Reshaping a nanobody against a DUF3156 family protein

The surface that the nanobody covered was built around the end of a helix near the target's C-terminus, together with the tail that followed it and the loops on either side. It offered acidic side chains, exposed backbone and small nonpolar patches. The target was a DUF3156 family protein from Actinomycetota, possibly a single domain of it. All structures and outcomes here were computed, and none has been tested by experiment.

Target sequence: MRGRARALAAKSLRENVEVFEGCGFRREPEVAPLEATVRRNGLALRLRMAPQGGLFGGSFALEIASAAPLAESRGLVGRGRGVVRLSRLAFRPRRGDLAGERLAAQLEADGSLQAALARVHFERVRVDPAGSPVIRHMGGSVVWVLFPPLVRAVPLVPEQAEASARALEAFGEVPP

Starting nanobody: EVQLVESGGGLVQAGGSLRLSCVASGIDVSLTYMAWYRQPPGNERDWVATIGLRRINYADSVKGRFTVSRDNAKNTLYLQMNSLEPEDTATYYCWDQNNRIWGQGTLVTVSS

In silico complex, binder last:
């Protein structure tokens, strides 16, 4: 089951790359299992099929990351999922991380970033400790369960690839 | 190898103008998130301006007086500084956000 899900994840990665190419990105010849880089102008995005698993099932989620890092911190996690535009997305820094607190406040206050994020269907948004913003998208993923035995690919809609790219671009333009 | 070389600093009287240059190699300035920072004597480095792919942002203290631009043919980032004040005295640095690379800096001194 896991071997079939991984093989389908590799196929889904190729399909996700093709969706971004349809949005005007070009694929770089970089190679890693379940990872690819695409570039449009100055925006370089790393696409990764990130494994998640439980006892009776799991997934390979599409993670889309910007190669242009933000200010360094100990990491930030955006609060909640993004399918409905109800309020600004708040970011939670680690306790005692003053740089993270400043970055979180700047991200929450930036109207262009918040408007861009409101259009993205994400399970999670985070900024890793190196400063790279990462969107774990709800689409472009592979889900599998053992009981009943099922493996399903969830396609990435082109409008969502563009929305994700716009959000990641906006992250890089937030004033420090 | 990425290198950023600032120039154009010097001594200027209050109310005057200077244009700083940041000549880049190893990157394409038009495709890179770039910024200007400054470090006043004895103080921490302060953000001045960022030029992204879609937006240019300025610190409140320089809005309306400073302008960032690119010259893609020369692979150069500019900082035009007008209406200079003694508080603008600092070493000015070019910053490549993508690669986290600083230039060497160029000193600007604004006299009363």
């Amino acid at each position: 089951m896991r071997g079939r899900a991984r093989a389908l994840a590799a196929k889904s990665l190729r399909e996700n790359v093709e969706v971004f190419e349809g949005c005007g990105f070009r694929r770089e010849p970089e190679v890693a299992p379940l990872e690819a880089t695409v570039r449009r102008n100055g925006l370089a995005l790393r696409l990764r099929m990130a494994p998640q698993g439980g006892l009776f099932g799991g997934s390979f989620a599409l993670e889309i990351a910007s190669a242009a890092p933000l200010a360094e911190s100990r990491g930030l996690v955006g609060r909640g999922r993004g399918v409905v535009r109800l309020s600004r997305l708040a970011f939670r820094p680690r306790r005692g991380d003053l740089a993270g607190e400043r970055l979180a406040a700047q991200l929450e206050a930036d109207g262009s970033l918040q408007a861009a994020l409101a259009r993205v269907h994400f399970e999670r948004v985070r900024v890793d400790p190196a400063g790279s913003p990462v969107i774990r998208h709800m689409g472009g993923s592979v889900v599998w369960v053992l009981f009943p035995p099922l493996v399903r690919a969830v396609p990435l809609v082109p409008e969502q690839a563009e929305a994700s790219a716009r959000a990641l671009e906006a992250f890089g333009e937030v004033p420090p | 190898e990425v290198q950023l070389v600032e120039s154009g600093g010097g001594l200027v009287q209050a109310g005057g103008s200077l244009r700083l240059s940041c000549v880049a190699s190893g990157i394409d300035v038009s495709l890179t998130y770039m910024a200007w920072y400054r470090q006043p004597p004895g103080n921490e480095r302060d953000w001045v301006a960022t030029i992204g792919l879609r937006r240019i942002n300025y610190a409140d203290s320089v809005k309306g007086r400073f302008t960032v631009s690119r010259d893609n043919a020369k692979n150069t980032l500019y900082l035009q500084m007008n209406s200079l004040e003694p508080e603008d005295t600092a070493t000015y640095y070019c910053w490549d956000q993508n690669n986290r690379i600083w230039g060497q800096g160029t000193l600007v001194t604004v006299s009363s």

Residues are numbered sequentially along each chain, without an antibody numbering scheme. In the starting model, the binder's Leu53, Arg54 and Arg55 in CDR2 hydrogen bonded through their backbone to target Glu173, with Tyr33 of CDR1 lying alongside. CDR3 met the target loop around Pro69, and framework Trp47 rested on target Pro175 and Pro176. Each step was made on the best design so far, the parent sequence, and compared with it.

In step 1 the binder was changed by p.Leu31Glu, p.Leu53Gln and p.Gln97Val, and predicted binding was severely impaired. Binder Leu31 had lain against target Asn41 and Gly42, Leu53 against Gly42 and Leu43, and Gln97 had hydrogen bonded to the backbone of Pro69. Valine cannot make that side-chain bond, but the variant could not be placed reliably on the target, and no single substitution could be blamed.

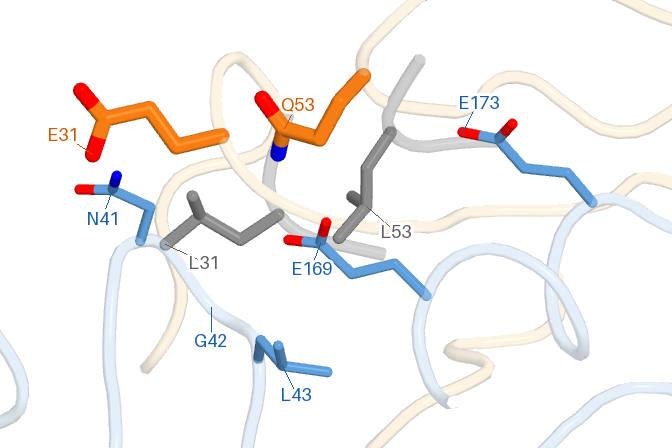
The sites of p.Leu53Gln and p.Leu31Glu near target Asn41, Gly42 and Leu43, with old side chains gray, new ones orange and target residues blue. The close-ups each come from a single predicted structure, whose polar contacts are dashed; the description keeps to bonds found in a majority of the models.

When p.Leu31Glu, p.Thr32His and p.Arg100Gln were introduced in step 2, the complex was predicted to be tighter. Binder Glu31 still touched target Gly42, and position 32 had no lasting contact before or after. Binder Gln100 stayed against target Pro69 but gave up the arginine's salt bridge to Glu72 and its bonds to the backbone of Leu70 and Ala130. These contacts did not explain the gain. All three substitutions entered the parent sequence.

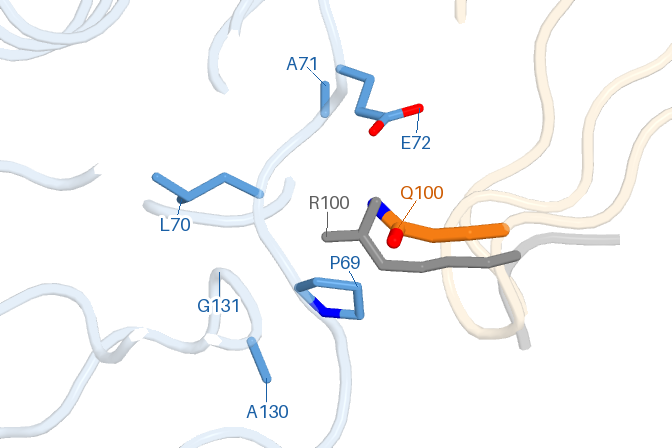
The p.Arg100Gln substitution beside target Pro69, Leu70, Glu72 and Ala130.

With the binder carrying p.Gln97Lys in step 3, its predicted affinity rose. The glutamine in CDR3 had bonded to the backbone of target Pro69. The lysine bonded instead to the backbone of Leu70 and Gly172, while still packing on Leu70, and binder Tyr33 traded target Ala68 for Leu70. An ammonium group on a flexible chain suits exposed carbonyls, and here it probably tied the loop and the helix end to one binder residue. Lys97 was carried forward.

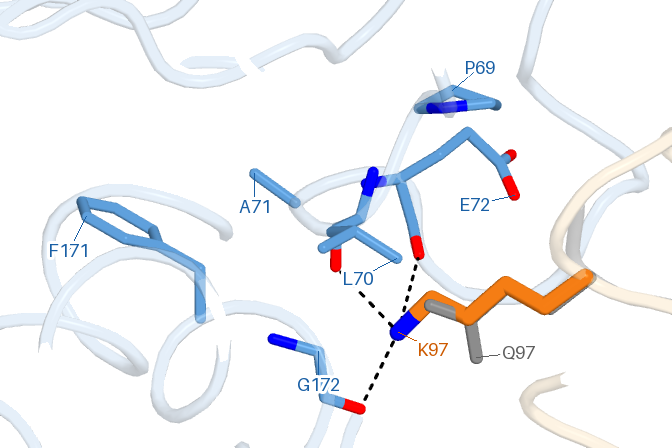
The p.Gln97Lys substitution among target Pro69, Leu70 and Gly172.

Step 4 brought p.Lys97Arg, and predicted affinity worsened sharply. Binder Arg97 bonded to the backbone of target Pro69, Gly172 and Val174 but let go of Leu70. Binder Tyr33 also left target Leu70, and binder Trp95 left Glu72. Since the charge was unchanged, I inferred that the broad guanidinium fitted this space less well and disturbed its neighbours.

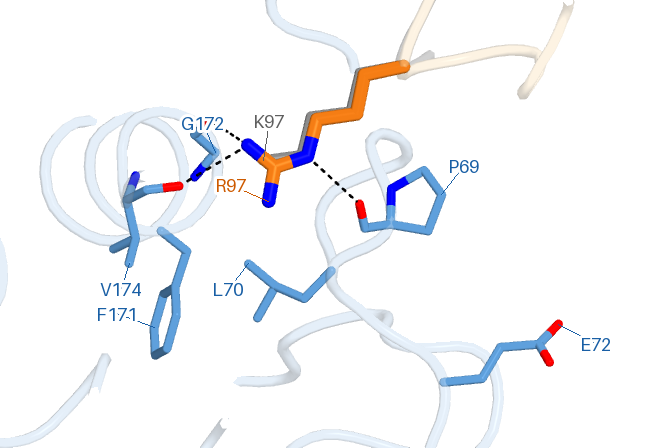
The p.Lys97Arg substitution with target Pro69, Leu70, Gly172 and Val174.

In step 5 a variant with p.Tyr33Arg, p.Arg54Glu and p.Trp95Tyr was set against the parent sequence, and its predicted binding was far inferior. No dependable model of the complex emerged. Binder Tyr33 had covered target Leu70, Gly172 and Glu173, Trp95 had lain on Glu72 and Gly75, and Arg54 had paired with Glu169, despite the nearby positive charges of Arg40 and Arg166. Reversing that charge would face one carboxylate with another, though either ring substitution could also have contributed.

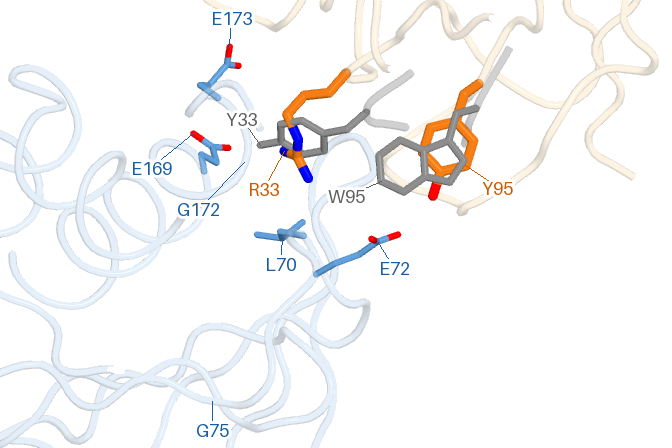
The sites of p.Tyr33Arg and p.Trp95Tyr near target Leu70, Glu72, Gly75 and Gly172.

Step 6 combined p.Glu31Leu with p.Lys97Arg, and predicted binding was impaired. Binder Leu31 touched target Asn41 and Gly42, just as the glutamate did in the parent sequence. Binder Arg97 again bonded to the backbone of target Pro69, Gly172 and Val174, this time keeping its packing on Leu70. The binder again lost Tyr33's contact with target Leu70 and Trp95's with Glu72, as well as Arg54's with Arg166. The resemblance to step 4 pointed to the arginine.

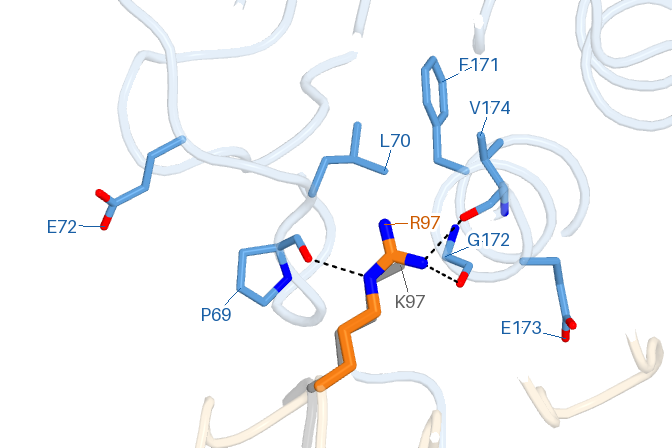
The p.Lys97Arg substitution between target Pro69 and Leu70 and the stretch from Phe171 to Val174.

When p.Arg55Asp and p.Trp95Phe were introduced in step 7, the predicted complex was much weaker and had no well-defined arrangement. Binder Arg55 had hydrogen bonded to target Ser112 and lain along Glu173, close to Asp110. Aspartate would probably be repelled in so acidic a corner, but the smaller ring at binder position 95 was a possible cause too.

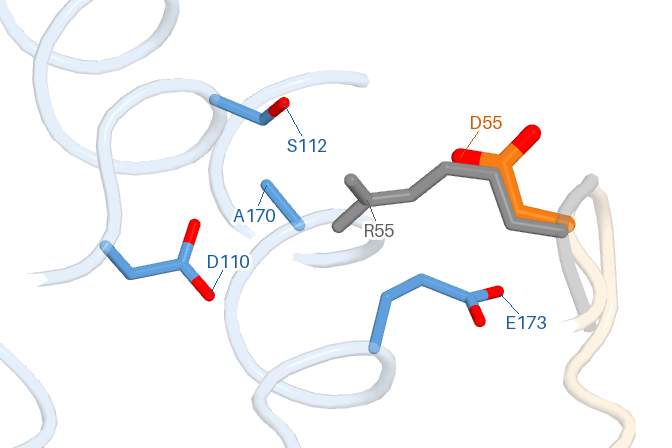
The site of p.Arg55Asp near target Asp110, Ser112 and Glu173.

With p.Tyr33Lys and p.Asn57Asp in step 8, expected affinity fell steeply, and again the binder found no convincing position. Lysine lacked the flat face that binder Tyr33 had laid over the helix end. Binder Asn57 had bonded to the backbone of target Glu173 and touched Pro175, and aspartate, unable to donate a side-chain hydrogen bond, would bring negative charge to that spot. The two effects could not be separated.

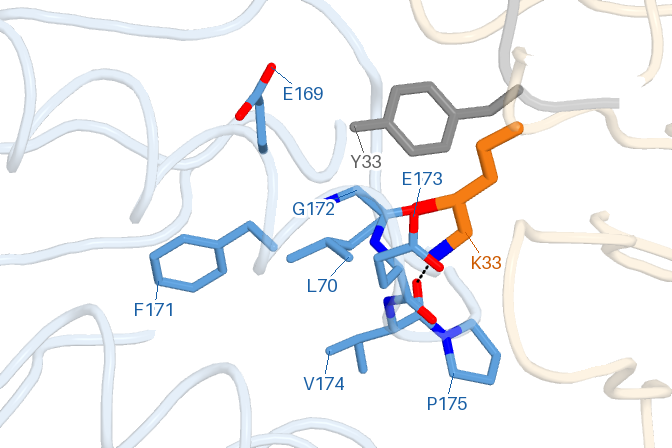
The site of p.Tyr33Lys beside target Leu70, Glu169, Gly172 and Glu173.

Step 9 brought p.Leu53Tyr and p.Asn98Ser, and predicted affinity worsened greatly. Where binder Leu53 had touched target Gly42, the tyrosine packed on Asn41 and Glu169 and bonded to the backbone of Arg40 and Asn41. Binder Ser98 only grazed the target loop where the asparagine had rested on Ala68. Binder Tyr33 and Trp95 lost contacts with that loop, and Lys97 lost its bond to target Leu70. Loosening along the loop may have outweighed the new contacts, whichever substitution caused it.

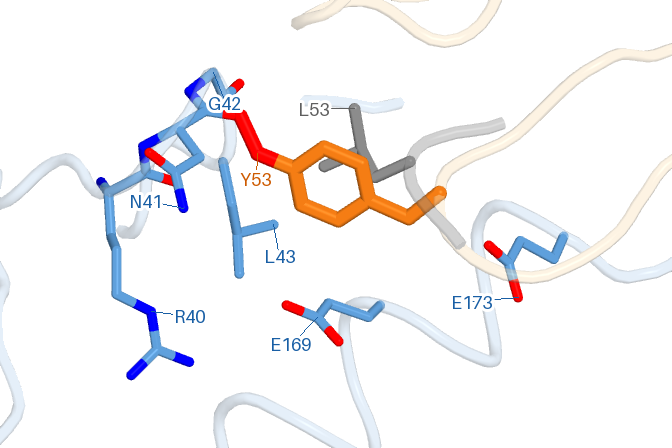
The p.Leu53Tyr substitution with target Arg40, Asn41, Gly42 and Glu169.

Set against the parent sequence in step 10, the p.Tyr33Phe, p.Leu53Val and p.Trp95Phe variant was inferior in modelled binding. Binder Phe33 kept the ring packing but, lacking a hydroxyl, lost the bond to the backbone of target Glu169. Binder Val53 touched target Glu169 instead of Gly42, Phe95 made no lasting contact, and Lys97 came away from target Leu70. Several modest losses may have added up.

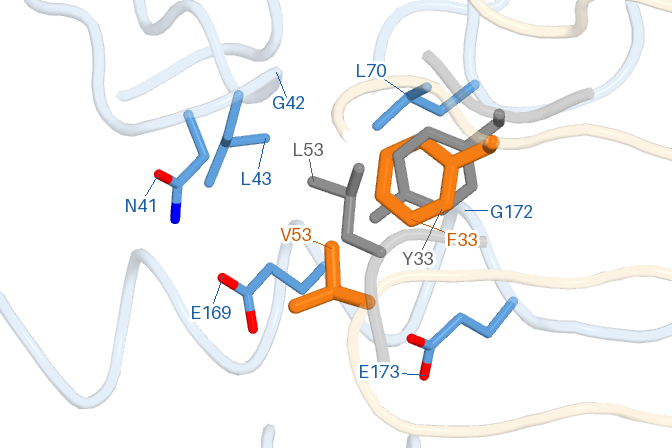
The p.Tyr33Phe and p.Leu53Val substitutions with target Gly42, Leu70, Glu169 and Glu173.

In step 11 the binder was changed by p.Tyr33Arg, p.Arg55Phe and p.Lys97Gln, and predicted binding suffered badly, with no trustworthy placement. The binder had at once lost its ring over target Gly172, its positive charge beside Glu173 and the lysine that spanned Leu70 and Gly172. Only the lysine's value had been shown separately.

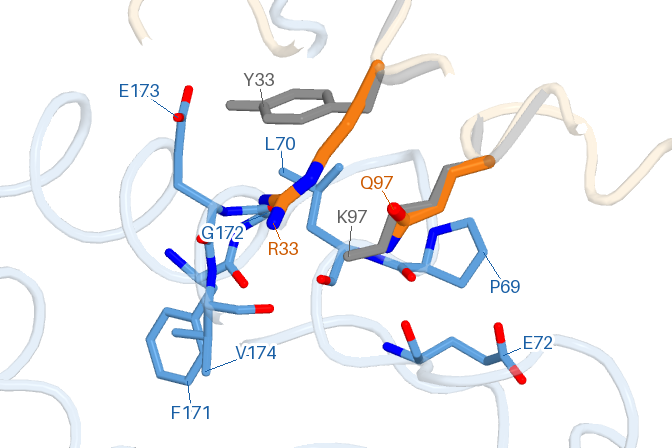
The p.Tyr33Arg and p.Lys97Gln substitutions, laid onto the earlier design's pose, near target Leu70, Gly172 and Glu173.

When p.Asp28Thr, p.Arg54Gly and p.Ile56Thr were introduced in step 12, the complex was predicted to be far weaker. Binder positions 28 and 56 had no steady contact in either form. Binder Gly54 bonded through its backbone to target Glu169 and Glu173, but the salt bridge to Glu169 was gone. Binder Arg55 also released target Ser112, Trp95 left Glu72 and Gln100 left Pro69. The missing arginine was the most visible suspect, though not an isolated one.

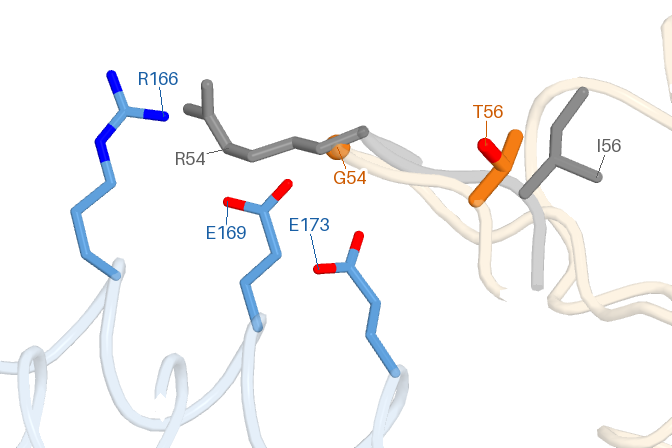
The p.Arg54Gly and p.Ile56Thr substitutions near target Arg166, Glu169 and Glu173.

With p.Glu31Leu, p.His32Thr and p.Ile56Thr in step 13, predicted affinity fell a long way. Binder position 31 still touched target Asn41 and Gly42, and positions 32 and 56 remained without steady contacts, so the interface offered no explanation. An effect on the binder's own loop shapes was possible. Thr56 had also been present in step 12, which made Gly54's share of that loss less certain.

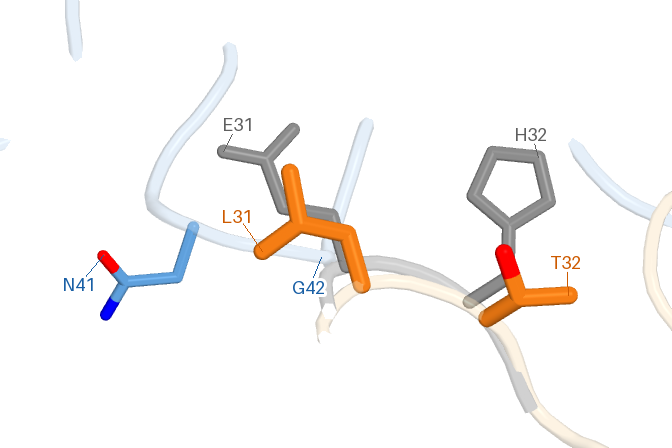
The p.Glu31Leu and p.His32Thr substitutions near target Asn41 and Gly42.

Step 14 brought p.Gln100Arg, and predicted affinity was roughly maintained. The arginine packed on target Pro69 like the glutamine and added a bond to the backbone of Ala71, without recovering the salt bridge to Glu72. This suggested that the gain in step 2 owed more to the CDR1 pair. The parent sequence kept Gln100.

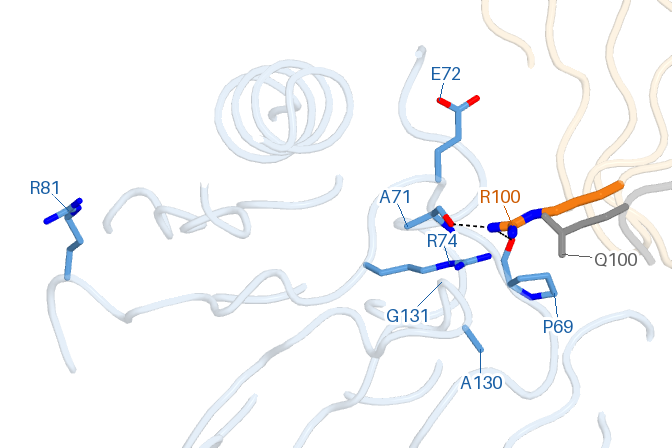
The p.Gln100Arg substitution beside target Pro69, Ala71 and Glu72.

In step 15 the p.Leu53Tyr and p.Asn57Pro variant was set against the parent sequence, and its predicted binding was superior. Binder Tyr53 packed on target Leu43 and Glu169 instead of Gly42, keeping its backbone bond to Glu173. Binder Pro57 gave up the asparagine's hydrogen bond and only brushed target Glu173 and Pro175, while binder Arg55 went from bonding with target Ser112 to packing on it. The tyrosine sat differently than in step 9, so its value apparently depended on its companions. Proline may have stiffened CDR2, but neither substitution was tried alone. Both were kept.

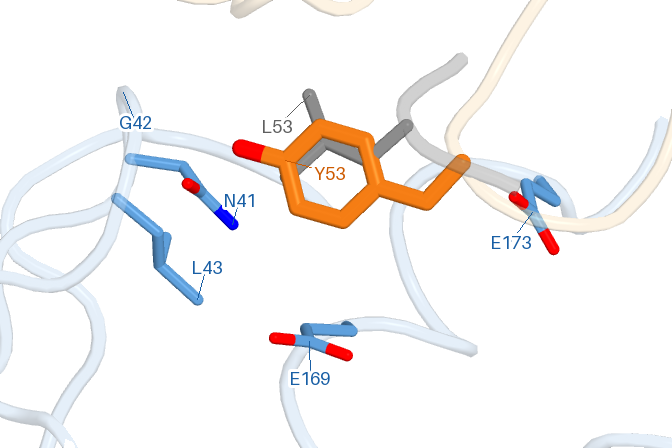
The p.Leu53Tyr substitution with target Gly42, Leu43, Glu169 and Glu173.

That variant was the best overall, with a confidently modelled interface and far better predicted binding than the start. It carried p.Leu31Glu, p.Thr32His, p.Leu53Tyr, p.Asn57Pro, p.Gln97Lys and p.Arg100Gln.

Final nanobody: EVQLVESGGGLVQAGGSLRLSCVASGIDVSEHYMAWYRQPPGNERDWVATIGYRRIPYADSVKGRFTVSRDNAKNTLYLQMNSLEPEDTATYYCWDKNNQIWGQGTLVTVSS

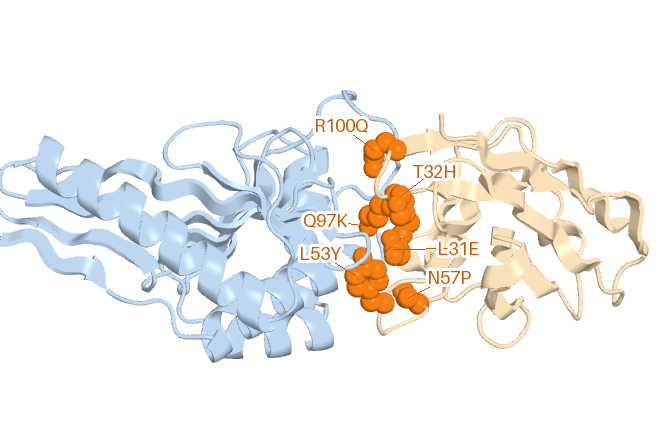
The whole final complex, with the target pale blue, the binder pale orange and side chains that differ from the start as orange spheres.

The predictions favored a binder that gripped target Glu173 with its CDR2 backbone and met the surrounding acids with arginines, Arg54 for target Glu169 and Arg55 for Asp110 and Glu173. The best-supported preference was lysine at binder position 97, linking the backbone of target Leu70 and Gly172. The models also favored keeping the binder's Tyr33 over the helix end, along with Trp95, Asn98 and Ile56, although these were only changed in combinations. Binder Trp47 lay on the terminal prolines but was never varied. Glu31 with His32, and Tyr53 with Pro57, were favored as pairs, while position 100 accepted glutamine or arginine. Arginine at 97 was disfavored, as were combinations that put acids at 54, 55 or 57 or a long basic side chain at 33.